# A nanobody against UreE

An arginine stands out on a helix of urease accessory protein UreE from Helicobacter acinonychis, offering a positive charge and a long side chain to lie against. The binder for this site is a 118-residue nanobody.

Target: MIIERLTGNLRDLNPLDFKVDYVDLEWFETRKKIARFKTRQGKDIAIRLKDAPKLGLSQGDILFKEEKEIIAINILDSEVIHIQAKSVAEVAKICYEIGNRHATLYYGESQFEFKTPFEKPTLALLEKLGVQNRVLSSKLDSKERLTVSMPHNEPNFKVSLASDFKVVMK

Starting binder: EVQLVESGGGLVQPGGSLRLSCAASGFILSKEIMSWVRQAPGKGLEWIGRIETSGSTTYNPSLQSLVTISRDNSKNTLYLQMNSLRAEDTATYYCARLDKDTYQLDYWGQGTTVTVSS

Every structure here, and every rise, fall or tie in binding, is computed rather than measured. Numbering runs sequentially along each chain, not by an antibody scheme. Each step mutates the template, the best binder so far.

## CDR3 at the interface

Q: If I introduce L to H at position 98, does predicted binding go down?

A: No, it holds steady, and the template stays. Both side chains rest on target P15. Binder R50 gains a hydrogen bond to the backbone of target L13, perhaps offset by binder D101 nearing the like-charged target D77.

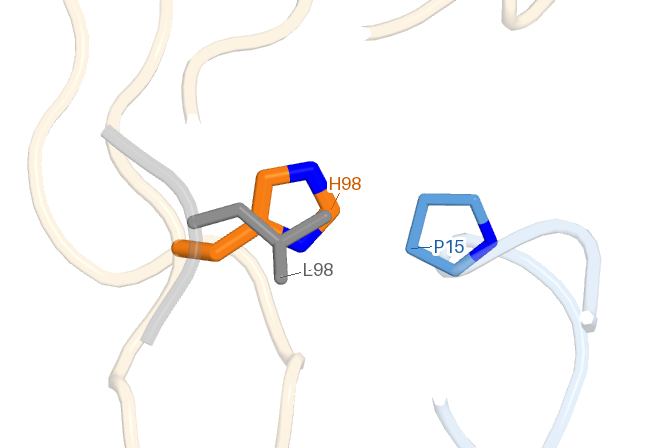
L to H at position 98, with the old side chain gray, the new one orange and target P15 blue. Here and below, any dashes link polar atoms that lie close in one sampled model; the text goes by what most predictions agree on, which may be fewer bonds.

Q: Could you say whether the binder is predicted to attach better after K to R at position 100, D to N at 101 and Y to D at 103?

A: No, far less well, so the template stands. In the template, D101 forms a salt bridge with target K139, Y103 lies against target L10 and R11, and K100 has no stable partner. The mutant cannot be placed reliably, so blaming lost charge pairing or aromatic packing is only an inference.

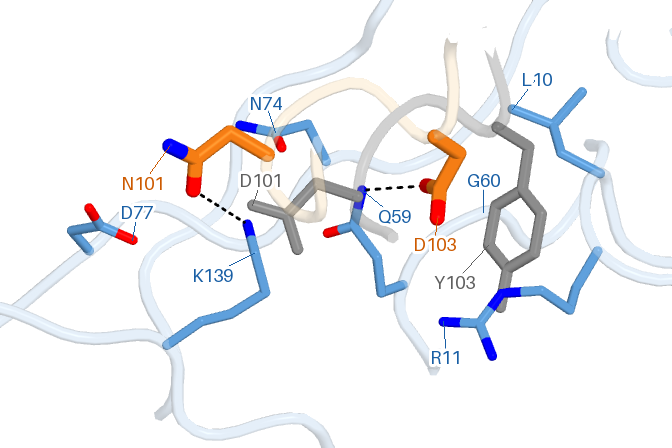
Y to D at position 103 and D to N at 101, with target L10, R11, Q59 and K139.

## Around the target's arginine

Q: In which direction do I to T at position 28, I to M at 33 and E to Y at 52 push predicted binding?

A: Upward, and all three enter the template. In CDR2, E52 has a salt bridge with target R11. Y52 instead lies against that arginine and hydrogen-bonds to its backbone and to target D12. CDR1 positions 28 and 33 make no lasting contact before or after, but this step cannot apportion credit.

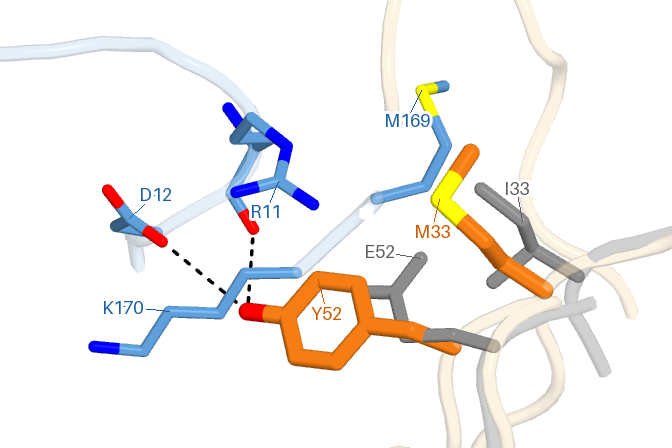
E to Y at position 52 and I to M at 33, with target R11 and D12.

Q: Is Y to D at position 52 a gain-of-affinity mutation?

A: No, it reduces predicted affinity, and Y52 stays. Aspartate pairs with target R11 but gives up the ring's packing and hydrogen bonds, while binder R50 loses its bond to target L13. A salt bridge alone seems a poor substitute.

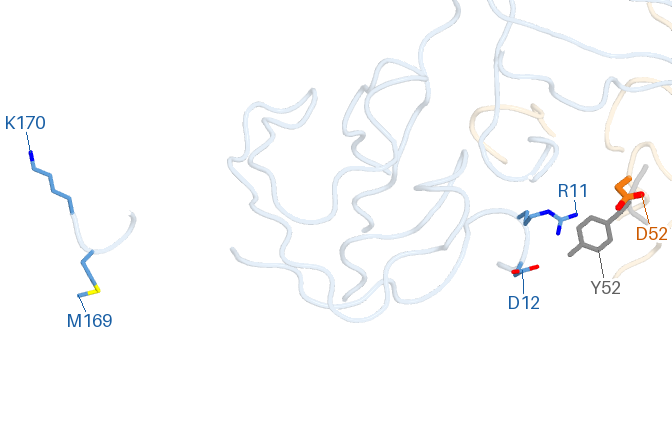
Y to D at position 52, with target R11 and D12.

Q: So if I introduce Y to E at position 52, does predicted binding go down?

A: Yes, it drops, and the template stands. The binder shifts, and glutamate keeps none of tyrosine's contacts with target R11 and D12. This isolated reversal suggests that Y52 contributes to the earlier gain.

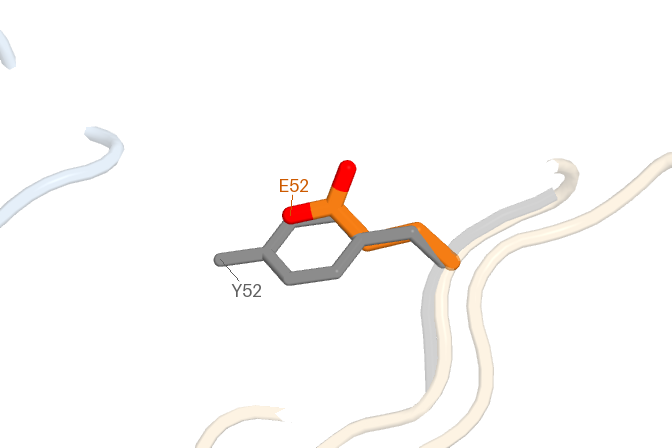
Y to E at position 52, with the old binder laid onto the new pose.

Q: Could you say whether modelled attachment improves after Y to E at position 52, L to Q at 98 and Y to F at 103?

A: No, it is about as before, and none is kept. E52 trades tyrosine's contacts for a salt bridge with target R11. In CDR3, Q98 only grazes target P15, as leucine does, and F103 preserves the packing on target L10 and R11. The companions apparently offset the cost of E52, though the contacts do not clearly show how.

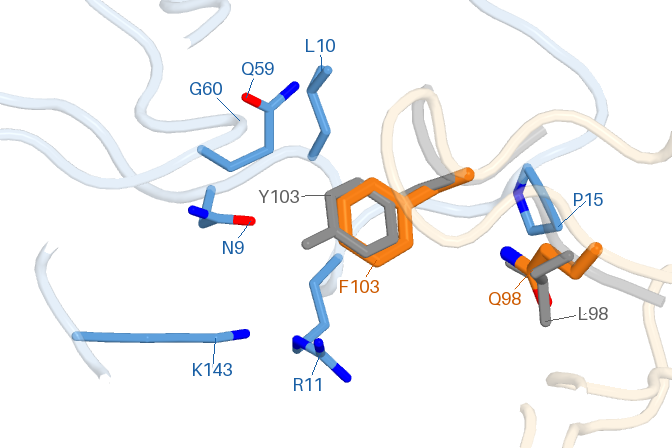
Y to F at position 103 and L to Q at 98, with target L10, R11 and P15.

## Toward target E109, and across CDR1

Q: In which direction does K to H at position 100 push predicted binding?

A: Nowhere; it stays put, as does the template. K100, in CDR3, now forms a salt bridge with target E109, whereas histidine merely brushes target Q59. The contacts do not explain why that loss is tolerated.

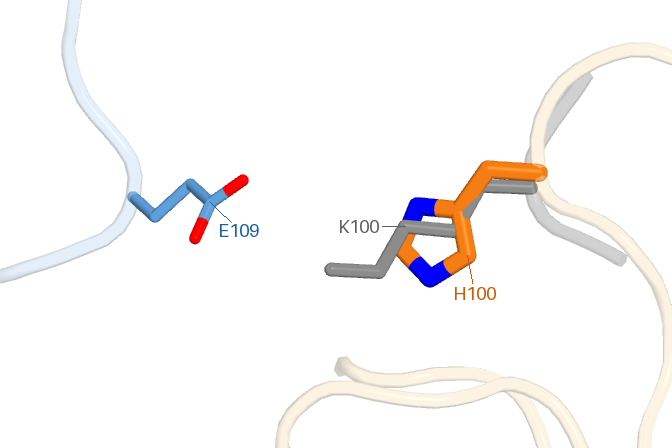
K to H at position 100, with target E109.

Q: Is S to Y at position 54 a gain-of-affinity mutation?

A: No, predicted affinity is essentially unchanged, and S54 stays. This CDR2 serine has no regular partner, while tyrosine hydrogen-bonds to the backbone of target G108. That bond may only repay the cost of displacing water.

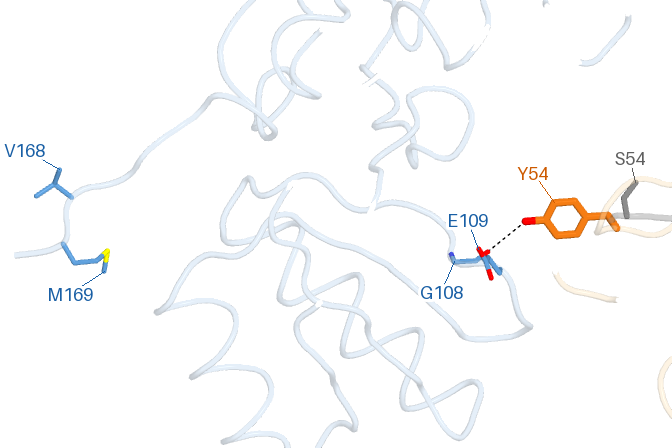
S to Y at position 54, with target G108 and E109.

Q: If I introduce K to R at position 100, does predicted binding go down?

A: No, it goes up slightly, and R100 joins the template. Both residues pair with target E109. Binder K31 gains a hydrogen bond to target S110, while binder Y52 loses its bond to the backbone of target R11. Since histidine manages without the salt bridge, small adjustments nearby may explain the gain.

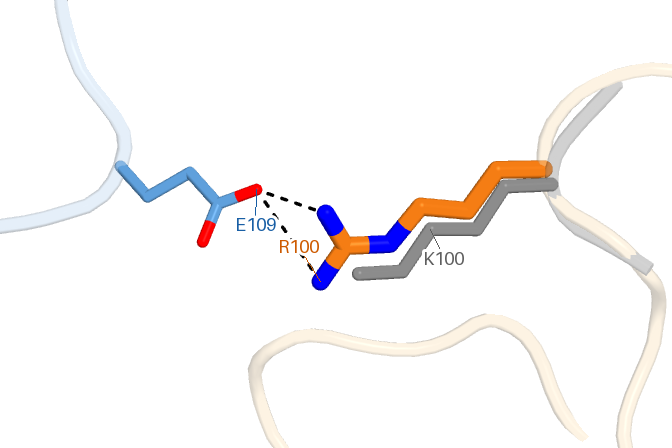
K to R at position 100, with target E109.

Q: Could you tell me whether the binder is expected to attach better after L to I at position 29, K to R at 31 and Q to K at 104?

A: No, about as before, so none carries forward. In CDR1, position 29 stays out of contact, and R31 leans on target S110 without lysine's hydrogen bond. In CDR3, K104 still rests on target F18 but loses glutamine's bond to its backbone. Neither bond looks essential.

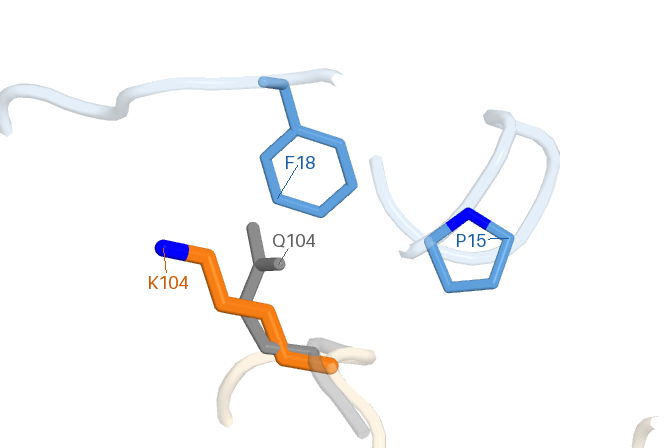
Q to K at position 104, with target P15 and F18.

Q: In which direction does L to I at position 29, alone, push predicted binding?

A: Nowhere, and the template keeps leucine. Neither isomer holds a contact with the target, which probably explains the tie.

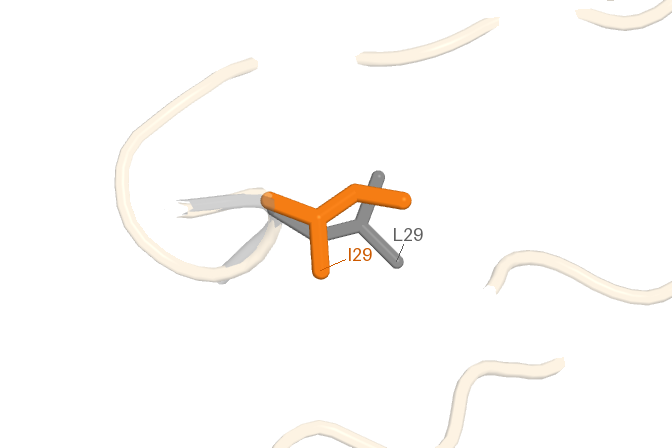
L to I at position 29.

Q: Do L to I at position 29, Y to E at 52 and R to K at 100 together gain affinity?

A: No, predicted affinity falls sharply, and the template stands. Position 52 lets go of target R11 and D12, and position 100 of target E109. Binder R50 also loses target D12, and binder K31 loses target S110. The reversals at 52 and 100 plausibly compound each other.

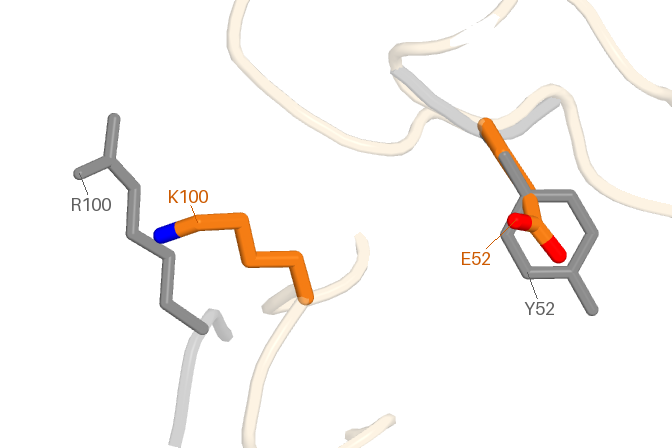
Y to E at position 52 and R to K at 100, with the old binder laid onto the new pose.

## Along the target from R11 to P15

Q: If I introduce L to H at position 98 on the present template, does predicted binding go down?

A: No, it goes up, and H98 is kept. Here leucine has no dependable contact, and histidine reaches target P15. In the starting binder leucine already lies on that proline, which may be why the same mutation is neutral there.

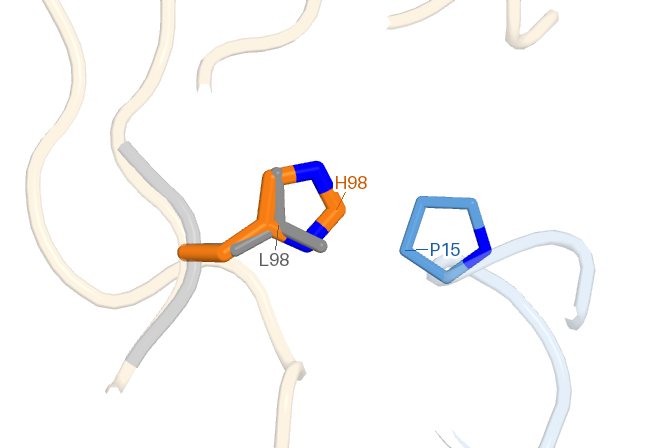
L to H at position 98, with target P15.

Q: Could you say whether predicted attachment improves after M to I at position 33?

A: No, it is about as before, and M33 stays. This CDR1 methionine now lies against target R11, and isoleucine does likewise. Either nonpolar side chain seems able to cover the arginine.

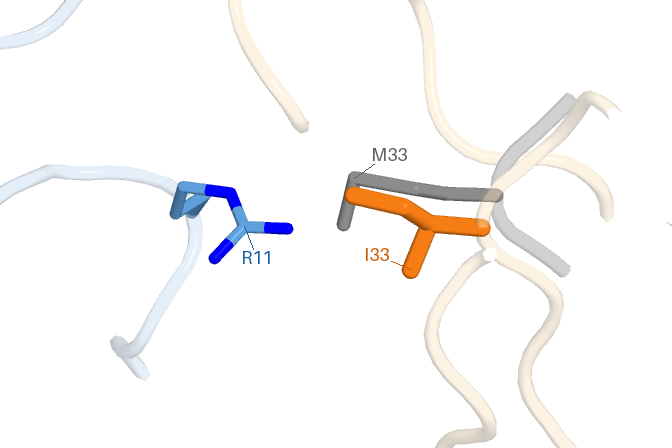
M to I at position 33, with target R11.

Q: In which direction does H to I at position 98 push predicted binding?

A: Downward, so H98 remains. Isoleucine loses the contact with target P15. In this setting, histidine's flat ring appears to meet the proline better than a branched aliphatic chain does.

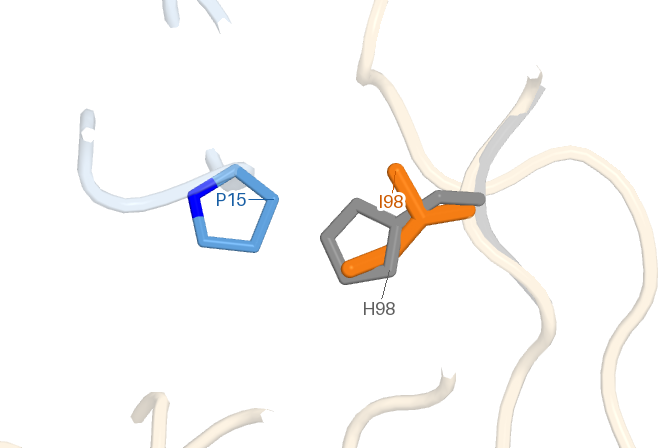
H to I at position 98, with target P15.

Q: Are H to F at position 98, D to Q at 101 and Y to D at 103 a gain-of-affinity combination?

A: No, they greatly reduce predicted affinity and are dropped. F98 lies on target R11 instead of P15. Q101 loses the salt bridge with target K139 and the backbone hydrogen bond to target Q59. D103 hydrogen-bonds to target Y22 and Q59 but no longer covers R11, and binder Q104 leaves target F18. No single mutation can be blamed.

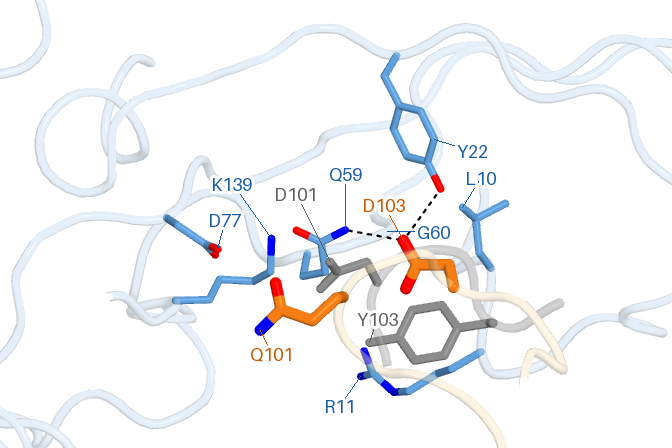
Y to D at position 103 and D to Q at 101, with target R11, Y22, Q59 and K139.

Q: Is R to K at position 50 a gain-of-affinity mutation?

A: No, computed affinity is about the same, and R50 stays. This CDR2 arginine hydrogen-bonds to the target backbone at R11, D12 and L13. Lysine keeps the bonds to R11 and L13, so either long, positive donor seems adequate.

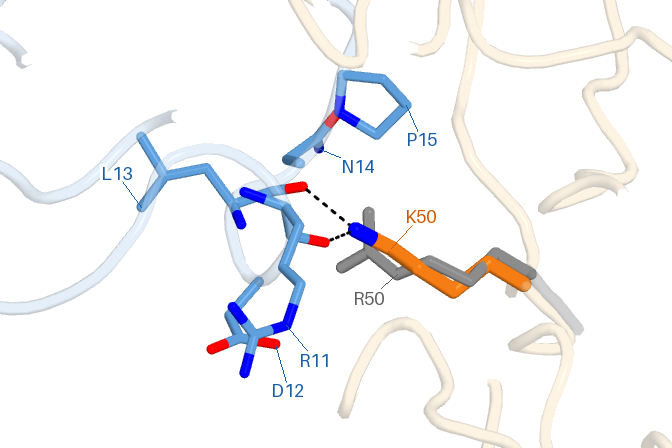
R to K at position 50, with target R11, D12 and L13.

## The whole interface

The best design carries I to T at position 28, I to M at 33, E to Y at 52, L to H at 98 and K to R at 100. It is predicted to bind far better than the start.

Final binder: EVQLVESGGGLVQPGGSLRLSCAASGFTLSKEMMSWVRQAPGKGLEWIGRIYTSGSTTYNPSLQSLVTISRDNSKNTLYLQMNSLRAEDTATYYCARHDRDTYQLDYWGQGTTVTVSS

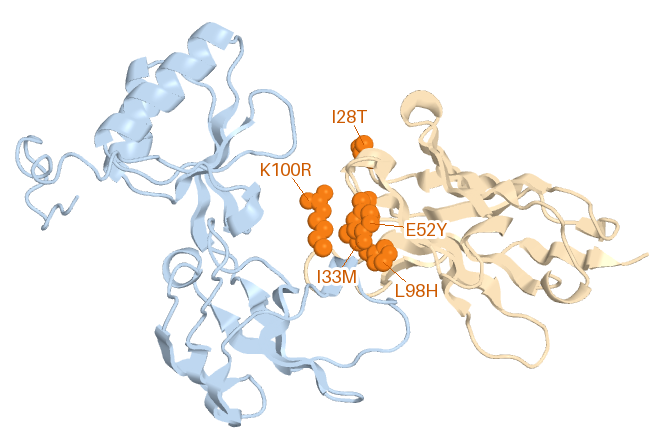
The final complex, with the target pale blue, the binder pale orange and the mutated side chains as orange spheres.

The predictions favor covering target R11 over simply pairing with its charge: tyrosine at binder position 52, an aromatic ring at 103, and methionine or isoleucine at 33. They favor a positive donor at 50 for the adjacent target backbone and, once the other mutations are present, histidine at 98 against target P15. Binder D101 pairs with target K139, and arginine has a slight edge at 100, opposite target E109. Framework residues V37, L45, W47 and W108 surround target L16, although no step tests them.

The predictions generally disfavor an acid at 52, isoleucine at 98, and combinations that neutralize D101 while putting aspartate at 103. An added hydrogen bond, as at position 54, does not by itself promise better predicted binding.